# Reshaping a nanobody against ribosomal protein uL23

A proline set in a strand was the most distinctive residue of this site on the large ribosomal subunit protein uL23 of *Trichodesmium erythraeum*. Helices and loops completed the surface, mixing hydrophobic side chains with acidic ones. All structures here were computed, and every verdict on binding is a prediction from a modelled interface, not a measurement.

Target sequence: MKLDSRDLVDIIKNPVVTEKATRLMELNQYTFDVDPRATKPMIKQVIEQIFEVKVIGINTLNLPRKKRRVGKYIGFKPRYKRAIVTLEDGEPIRKVLFPDL

Starting nanobody: QLQLVESGGGLVQAGGSMRLSCAASGSGITLYSGWHRQAPGKQRELVAAIVGSSLYYDDSVKGRFTISRDNTKNTVYLQMNSLKVEDTAVYYCARFVYSNYRFEYYWGQGTQVTVSS

Folding the sequences together gives this model.
Amino acid sequence: MKLDSRDLVDIIKNPVVTEKATRLMELNQYTFDVDPRATKPMIKQVIEQIFEVKVIGINTLNLPRKKRRVGKYIGFKPRYKRAIVTLEDGEPIRKVLFPDL
Amino acid sequence: QLQLVESGGGLVQAGGSMRLSCAASGSGITLYSGWHRQAPGKQRELVAAIVGSSLYYDDSVKGRFTISRDNTKNTVYLQMNSLKVEDTAVYYCARFVYSNYRFEYYWGQGTQVTVSS
């Protein structure tokens, strides 16, 4: 197994805890904001290694960019990619990341 | 907030042994603990890591280095045996931590390990 610490740090940014994301947990689906350059195999590898779980499905979508005004210039904030990860058994993730749910 | 305090580096002769320590203070769930090194003119490389319950070692150190942790002291160790001149580098400890619904990566200050022939 080839492990690169930069890939671990750069791939997952935060879990998403909206009401919709919370309802998805009942279906063993867990939502994360991830690096926009992350691929499905990379996300799978990181989640499986860190949490010792089996990922059986991943859906990704790009979030809309938000405009950012800096003086007379208009640019964009860095966007995130959102991943919805389906697990065979989500108990290890729930206990660690969502103890209050 | 997590703070990492490294100790244990220095000068050692080839064939010798050295133990690095990385004590952490602060809160959060540790998801990854690792030791990295950077030799002069080279990029920083992962030497050993604890990921979940699994251990990783770079091929160049396998069988000679051992990573371990003491959860009661919140400290991660790197035991380095049979040291070679090519192990000379600045060694950094690192932790990947989950706290307050965020993932954060913390680095120590680095400690010099010099192996003389």
């Amino acid at each position: 197994m080839k492990l690169d610490s930069r890939d671990l740090v750069d791939i997952i940014k935060n879990p998403v805890v909206t009401e919709k994301a919370t309802r998805l947990m009942e279906l063993n689906q867990y939502t994360f904001d991830v690096d926009p350059r992350a691929t499905k195999p990379m996300i799978k590898q990181v989640i499986e290694q860190i949490f010792e779980v089996k990922v059986i499905g991943i859906n990704t979508l790009n979030l809309p960019r938000k405009k950012r005004r800096v003086g007379k210039y208009i640019g964009f904030k860095p966007r995130y990619k959102r991943a919805i990860v389906t697990l065979e058994d989500g108990e290890p993730i729930r206990k660690v990341l969502f103890p209050d749910l | 907030q997590l703070q990492l305090v490294e100790s244990g580096g220095g000068l050692v002769q080839a064939g010798g042994s050295m133990r690095l320590s990385c004590a952490a203070s602060g809160s959060g769930i540790t998801l990854y603990s690792g030791w990295h090194r950077q030799a002069p003119g080279k990029q920083r490389e992962l030497v050993a890591a604890i990921v979940g319950s699994s251990l990783y070692y770079d091929d160049s150190v396998k069988g000679r280095f051992t990573i371990s942790r003491d959860n009661t002291k919140n400290t991660v160790y790197l035991q380095m045996n049979s040291l070679k001149v090519e192990d000379t580098a600045v060694y950094y400890c690192a932790r990947f931590v989950y706290s307050n619904y965020r993932f954060e990566y913390y680095w120590g200050q680095g400690t010099q390990v010099t192996v003389s022939s």

Numbering is sequential along each chain and follows no antibody scheme. At the outset, the binder's CDR3 placed Y98 and F103 against that proline, target P15. In CDR1, L31 rested on target I50 and F51, while in CDR2, S53 hydrogen-bonded to target E52. This design served as the first lead.

## Step 1: S53I and Y98F

In the S53I/Y98F variant, predicted recognition of the target was poorer. Binder S53 had hydrogen-bonded to target E52, and binder Y98 to the backbone of target L97. Each replacement removed a hydroxyl, so lost hydrogen bonds were a plausible cause, but the variant had no reliable pose in which to check.

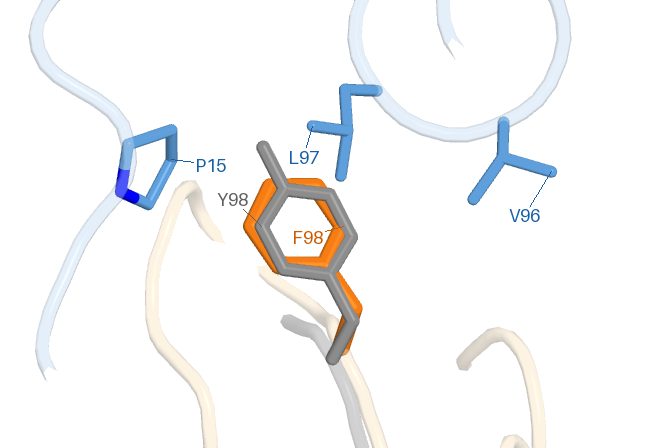
Binder Y98F, with the old side chain in gray, the new one in orange, and target P15, V96 and L97 in blue. These views use one predicted model apiece and draw its polar contacts as dashes; the text follows the consensus of the predictions, so the two can differ.

## Step 2: Y32N and G52H

Swapping in Y32N and G52H was predicted to leave an equally good binder, and neither was kept. Binder N32 only grazed target L8, where tyrosine had packed, and binder Y101 left target V17. The new histidine settled against target E52, perhaps offsetting those losses.

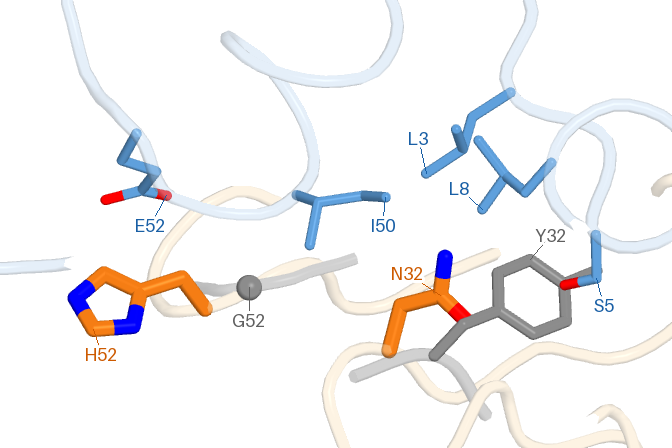
Binder G52H and Y32N with target L3, S5, L8, I50 and E52.

## Step 3: V51Q and Y98W

With V51Q and Y98W, the nanobody was expected to bind far more loosely. Binder V51 had lain against target Q49 and I50, and binder Y98 against target P15 and L97. The variant could not be placed with confidence, and either the polar glutamine or the bulky indole may have been responsible.

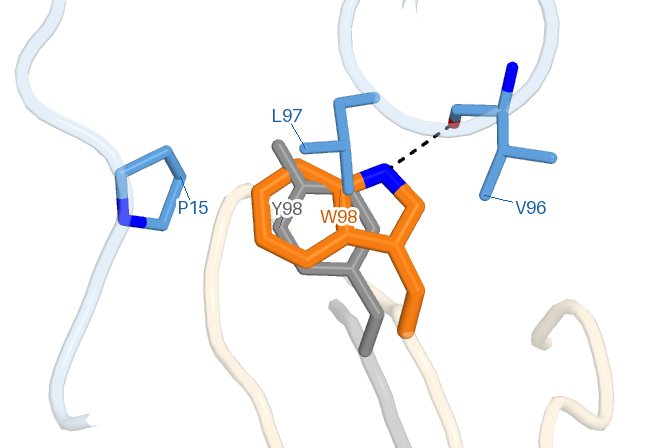
Binder Y98W with target P15, V96 and L97.

## Step 4: Y105K

In the Y105K variant, modelled recognition was intact. The lysine preserved the contact with target V9 and added a salt bridge to target D10. That ion pair may only have repaid the loss of the aromatic ring, and the current lead stayed as it was.

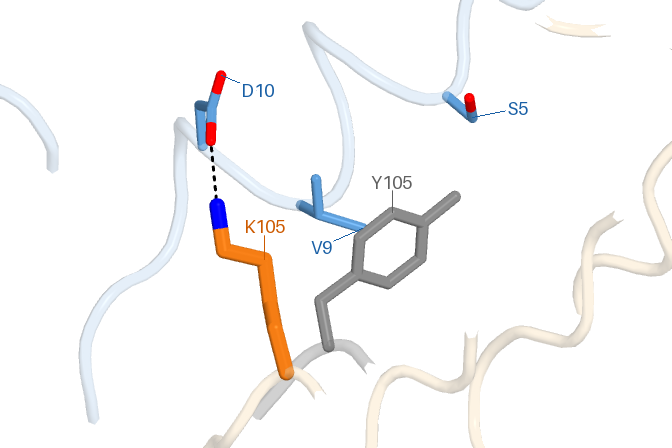
Binder Y105K with target S5, V9 and D10.

## Step 5: Y56M

Introducing Y56M left predicted affinity about the same. Binder Y56 had merely brushed target M1 and L3, and methionine found no lasting contact, so there was probably little to lose. The replacement was set aside.

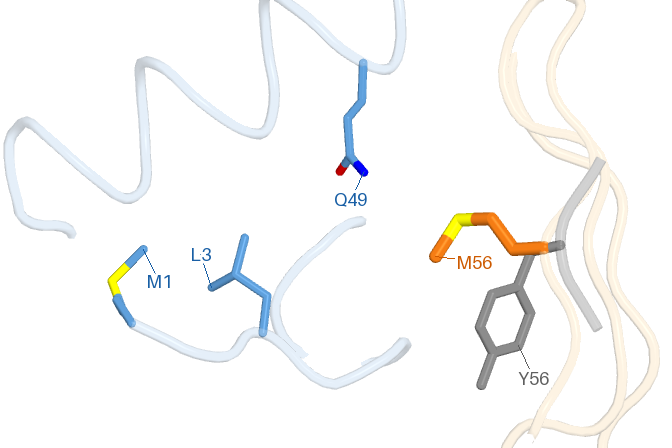
Binder Y56M with target M1, L3 and Q49.

## Step 6: Y32F and V51Y

With Y32F and V51Y, the nanobody was predicted to bind more tightly, and it became the current lead. Binder F32 reached target L3 and S5 as well as L8, while binder Y51 kept target Q49 and exchanged I50 for L3. Elsewhere, binder Y56 met target K2 and binder Y105 hydrogen-bonded to target S5, although binder F96 left target I50. Broader coverage of the target's N-terminal segment may explain the gain, which belonged to the pair.

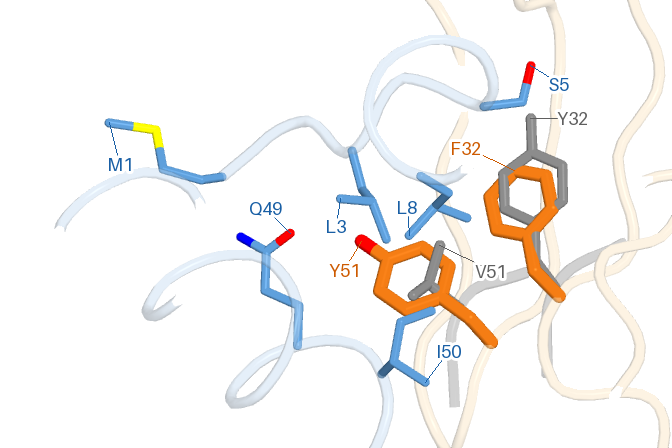
Binder V51Y and Y32F with target M1, L3, S5, L8, Q49 and I50.

## Step 7: F103Q

In the F103Q variant, computed recognition was far poorer, and no dependable pose emerged. Binder F103 had nestled among target I12, K13, N14, P15, F32, F51 and L97, with a main-chain hydrogen bond to K13. A flexible, polar amide presumably could not stand in for a flat ring in this largely hydrophobic pocket.

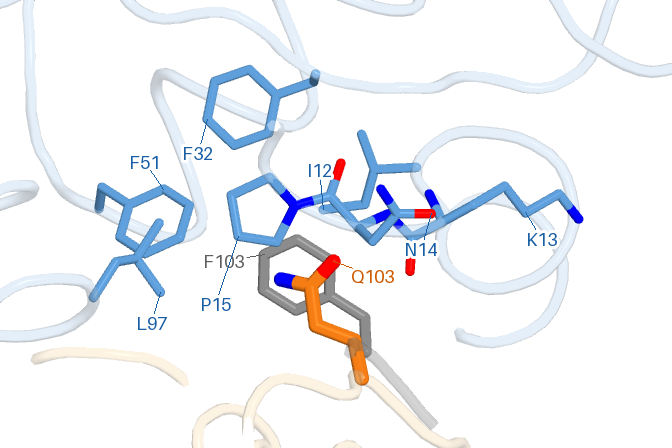
Binder F103Q, laid onto the earlier design's pose, with target I12, K13, N14, P15, F32, F51 and L97.

## Step 8: F96L and Y105K

Swapping in F96L and Y105K gave a binder of much the same predicted strength, and the current lead stood. Binder position 96 shifted from target L8 and I12 to V9. Binder K105 also touched V9, but it lost the tyrosine's hydrogen bond to target S5 and formed no salt bridge here.

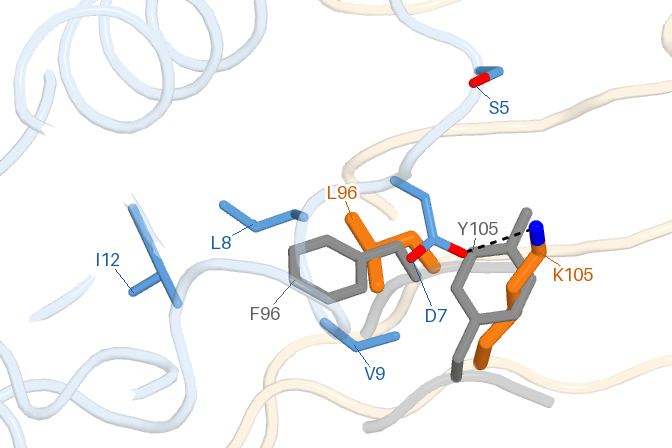
Binder Y105K and F96L with target S5, D7, L8, V9 and I12.

## Step 9: S54Y and F96N

Carrying S54Y and F96N, the nanobody was expected to bind much more loosely, and its placement was uncertain. Binder S54 had only skimmed target E52, whereas binder F96 had packed against target L8 and I12. A polar asparagine among those aliphatic residues was the likelier culprit, though the added bulk at position 54 could not be excluded.

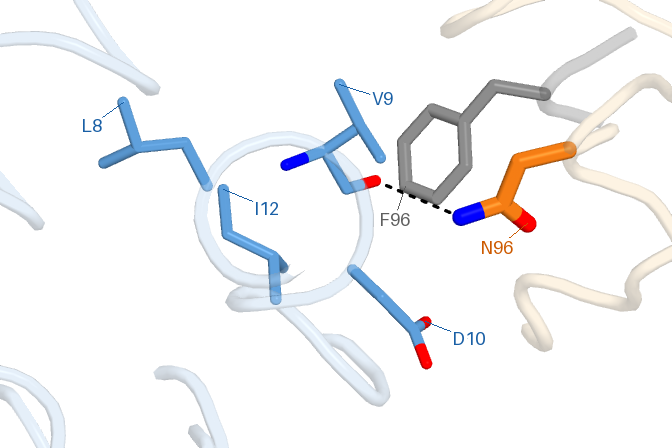
Binder F96N with target L8, V9, D10 and I12.

## Step 10: Y56T and Y105K

In the Y56T/Y105K variant, predicted recognition was better, and both replacements entered the current lead. Binder K105 gave up target S5 and V9 for salt bridges with D7 and D10, while binder T56 lost target K2 and found no stable partner. The binder's framework residue H36 moved its hydrogen bond from target S5 to D7, binder F32 moved from target S5 and L8 to V9, and binder F96 regained target I50.

Since Y105K had brought no gain in earlier settings, its value seemed to depend on context. Shortening residue 56 may have let the interface settle with both aspartates within the lysine's reach.

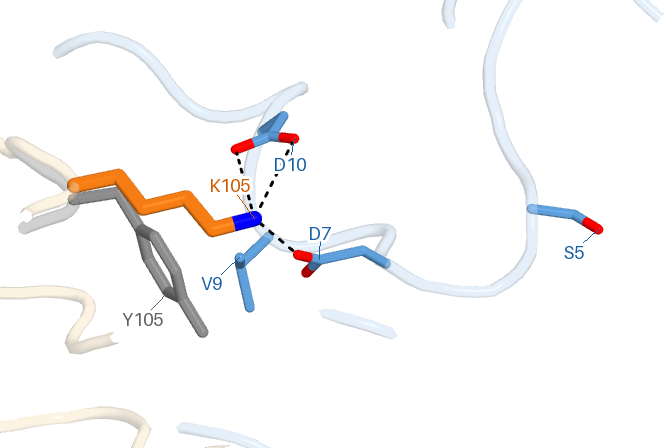
Binder Y105K with target S5, D7, V9 and D10.

## Step 11: I29R and K105R

Introducing I29R and K105R was predicted to make a weaker binder. Binder R29 still lay on target V96, but brought a charge to a hydrophobic contact. Binder R105 kept the bridge to target D10 and lost the one to D7, instead packing against R6 and hydrogen-bonding to the backbone of S5 and R6. Either change could account for the decline.

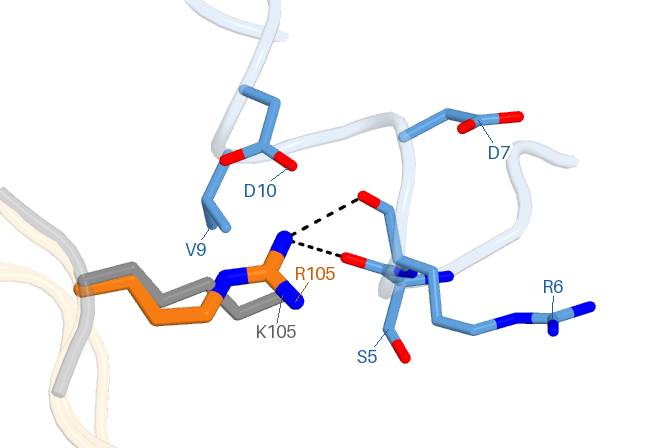
Binder K105R with target S5, R6, D7, V9 and D10.

## Step 12: Y51V

With Y51V, the nanobody was modelled as binding more loosely. In the current lead, binder Y51 rested on target V9 and Q49, whereas valine touched L8, Q49 and I50. Binder H36 and K105 both lost their links to target D7, suggesting that the larger ring helped to hold an orientation suited to those polar contacts.

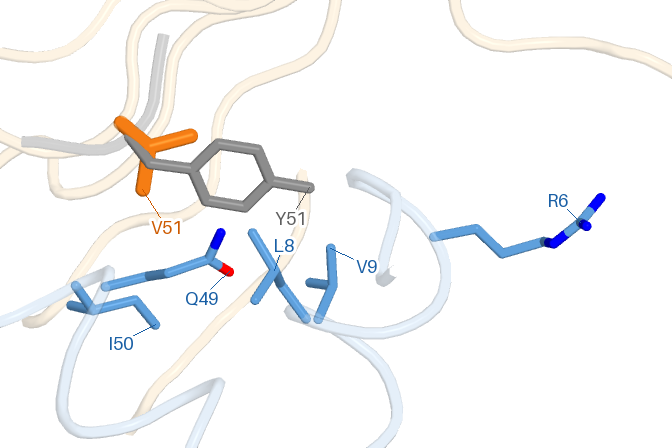
Binder Y51V with target R6, L8, V9, Q49 and I50.

## Step 13: F96Y

In the F96Y variant, predicted recognition was far poorer. The tyrosine stayed on target V9 and hydrogen-bonded to the backbone of V9 and I12, but it left I50, and binder H36 lost its bond to target D7. Accommodating the hydroxyl may have strained a close fit, although the contacts hardly explained so large a drop.

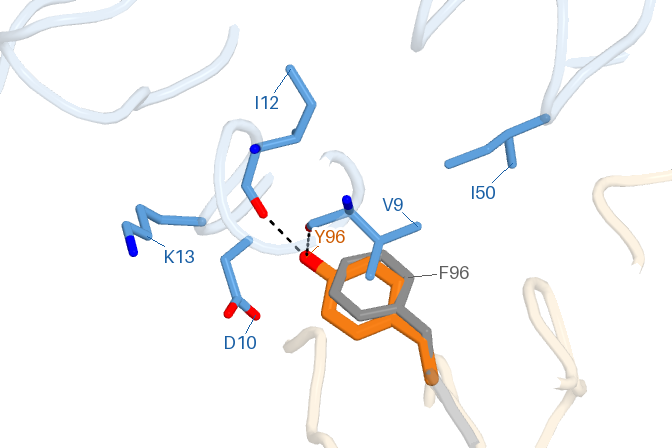
Binder F96Y with target V9, D10, I12, K13 and I50.

## Step 14: L31M and Y101R

Swapping in L31M and Y101R weakened predicted binding. Binder M31 retained target I50 and F51 and added V96, but binder R101 scarcely reached the target, where tyrosine had covered V17 and F98. The hydrogen bonds from binder Y98 to target L97 and from binder H36 to target D7 also disappeared. Loss of the ring seemed the likelier cause, but it was not tested alone.

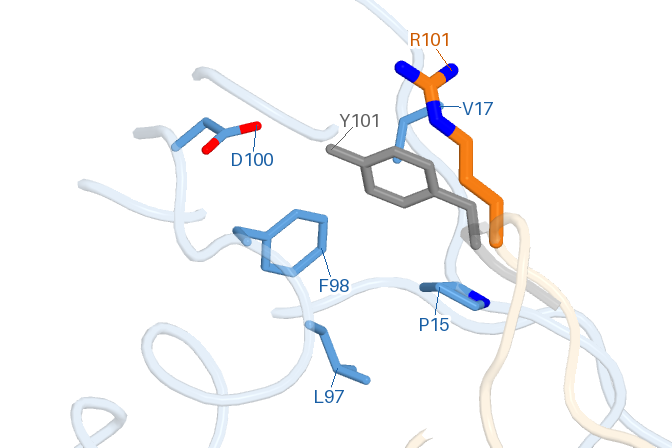
Binder Y101R with target P15, V17, L97, F98 and D100.

## Step 15: F96L

With F96L alone, the nanobody was predicted to bind more tightly, and it became the current lead. Leucine packed against target I12, whereas phenylalanine had touched V9 and I50. A smaller side chain that remained hydrophobic apparently fitted better here. The same replacement had brought no gain alongside Y105K in step 8, when the binder still carried Y56, so the benefit probably depended on the surrounding arrangement.

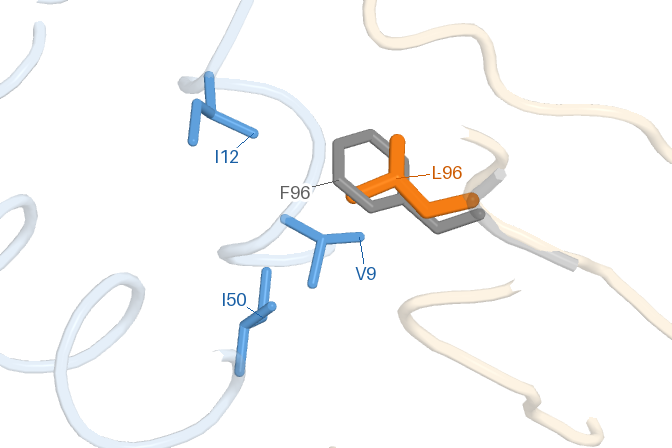
Binder F96L with target V9, I12 and I50.

## Step 16: L31M and F103H

In the L31M/F103H variant, computed recognition was much poorer, with no trustworthy pose. Binder L31 had packed against target I50 and F51, and binder F103 had filled the adjoining pocket. Histidine is smaller and more polar than phenylalanine, so the result echoed F103Q, though the methionine may have contributed.

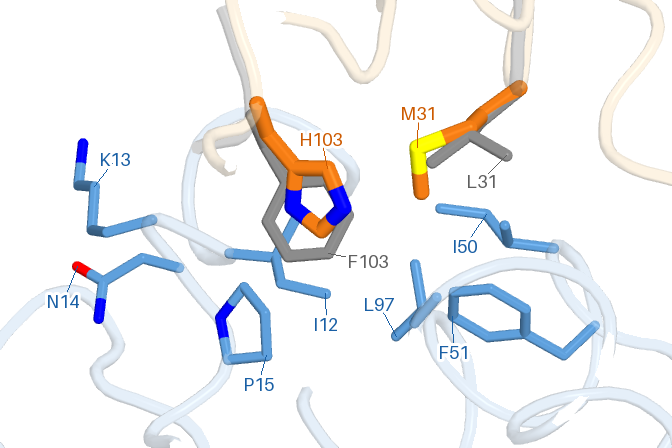
Binder F103H and L31M, laid onto the earlier design's pose, with target I12, K13, N14, P15, I50, F51 and L97.

## Step 17: T30D and Y98V

Introducing T30D and Y98V was expected to leave a far weaker binder. Binder position 30 made no persistent contact before or after. Binder V98 touched target V96 and L97, but lost P15 and the hydrogen bond to the L97 backbone, while binder F103 shifted its backbone bond from target K13 to N14. Shortening residue 98 probably unsettled CDR3, although an effect of the new charge remained possible.

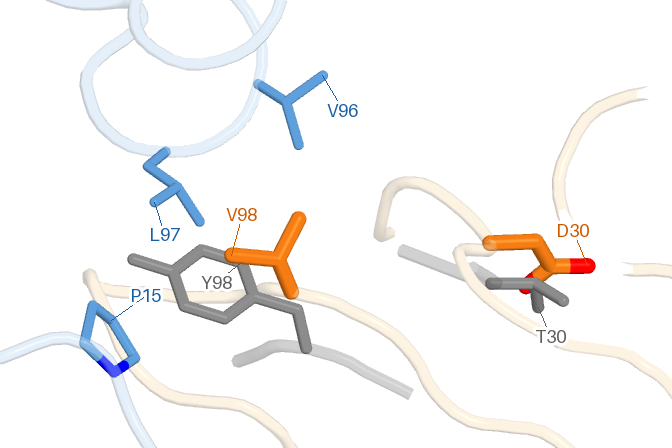
Binder Y98V and T30D with target P15, V96 and L97.

## The final design: Y32F, V51Y, Y56T, F96L and Y105K

The lead from step 15 was the best overall. It was predicted to bind far better than the starting nanobody, with a confidently modelled interface.

Final sequence: QLQLVESGGGLVQAGGSMRLSCAASGSGITLFSGWHRQAPGKQRELVAAIYGSSLTYDDSVKGRFTISRDNTKNTVYLQMNSLKVEDTAVYYCARLVYSNYRFEKYWGQGTQVTVSS

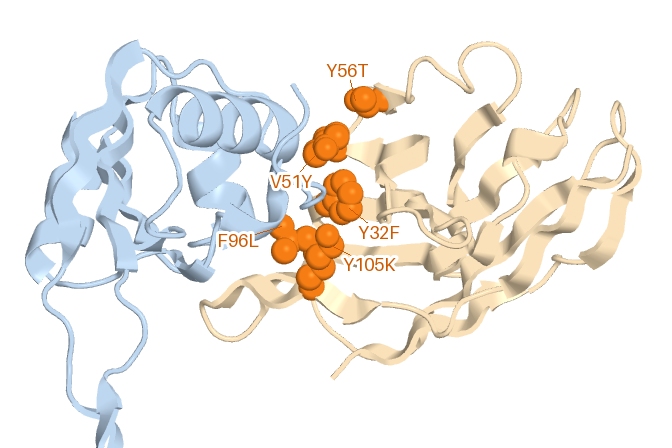
The whole final complex, with the target in pale blue, the binder in pale orange, and side chains that differ from the start as orange spheres.

## What this target wants from a binder

The predictions favored an aromatic core in CDR3: binder F103 in the pocket beside target P15, binder Y98 spanning target P15 and L97, and binder Y101 over target V17 and F98. Binder I29 and L31 supplied aliphatic contacts with the target's helices, and binder S53 hydrogen-bonded to target E52. Of these positions, only 103 was tested alone.

Around that core, the models preferred a tyrosine at binder position 51 and a compact, hydrophobic leucine at 96. They also favored a lysine at 105 when it bridged both target D7 and D10, with binder H36 sharing D7. Binder F32 and T56 arrived in favorable pairs, so their separate contributions remained uncertain.

The predictions argued against polar groups at binder positions 96 and 103 and, on the evidence of paired replacements, against disturbing Y98 or Y101. New hydrogen bonds or a single salt bridge did not by themselves ensure better predicted binding, and were best judged alongside the packing they displaced.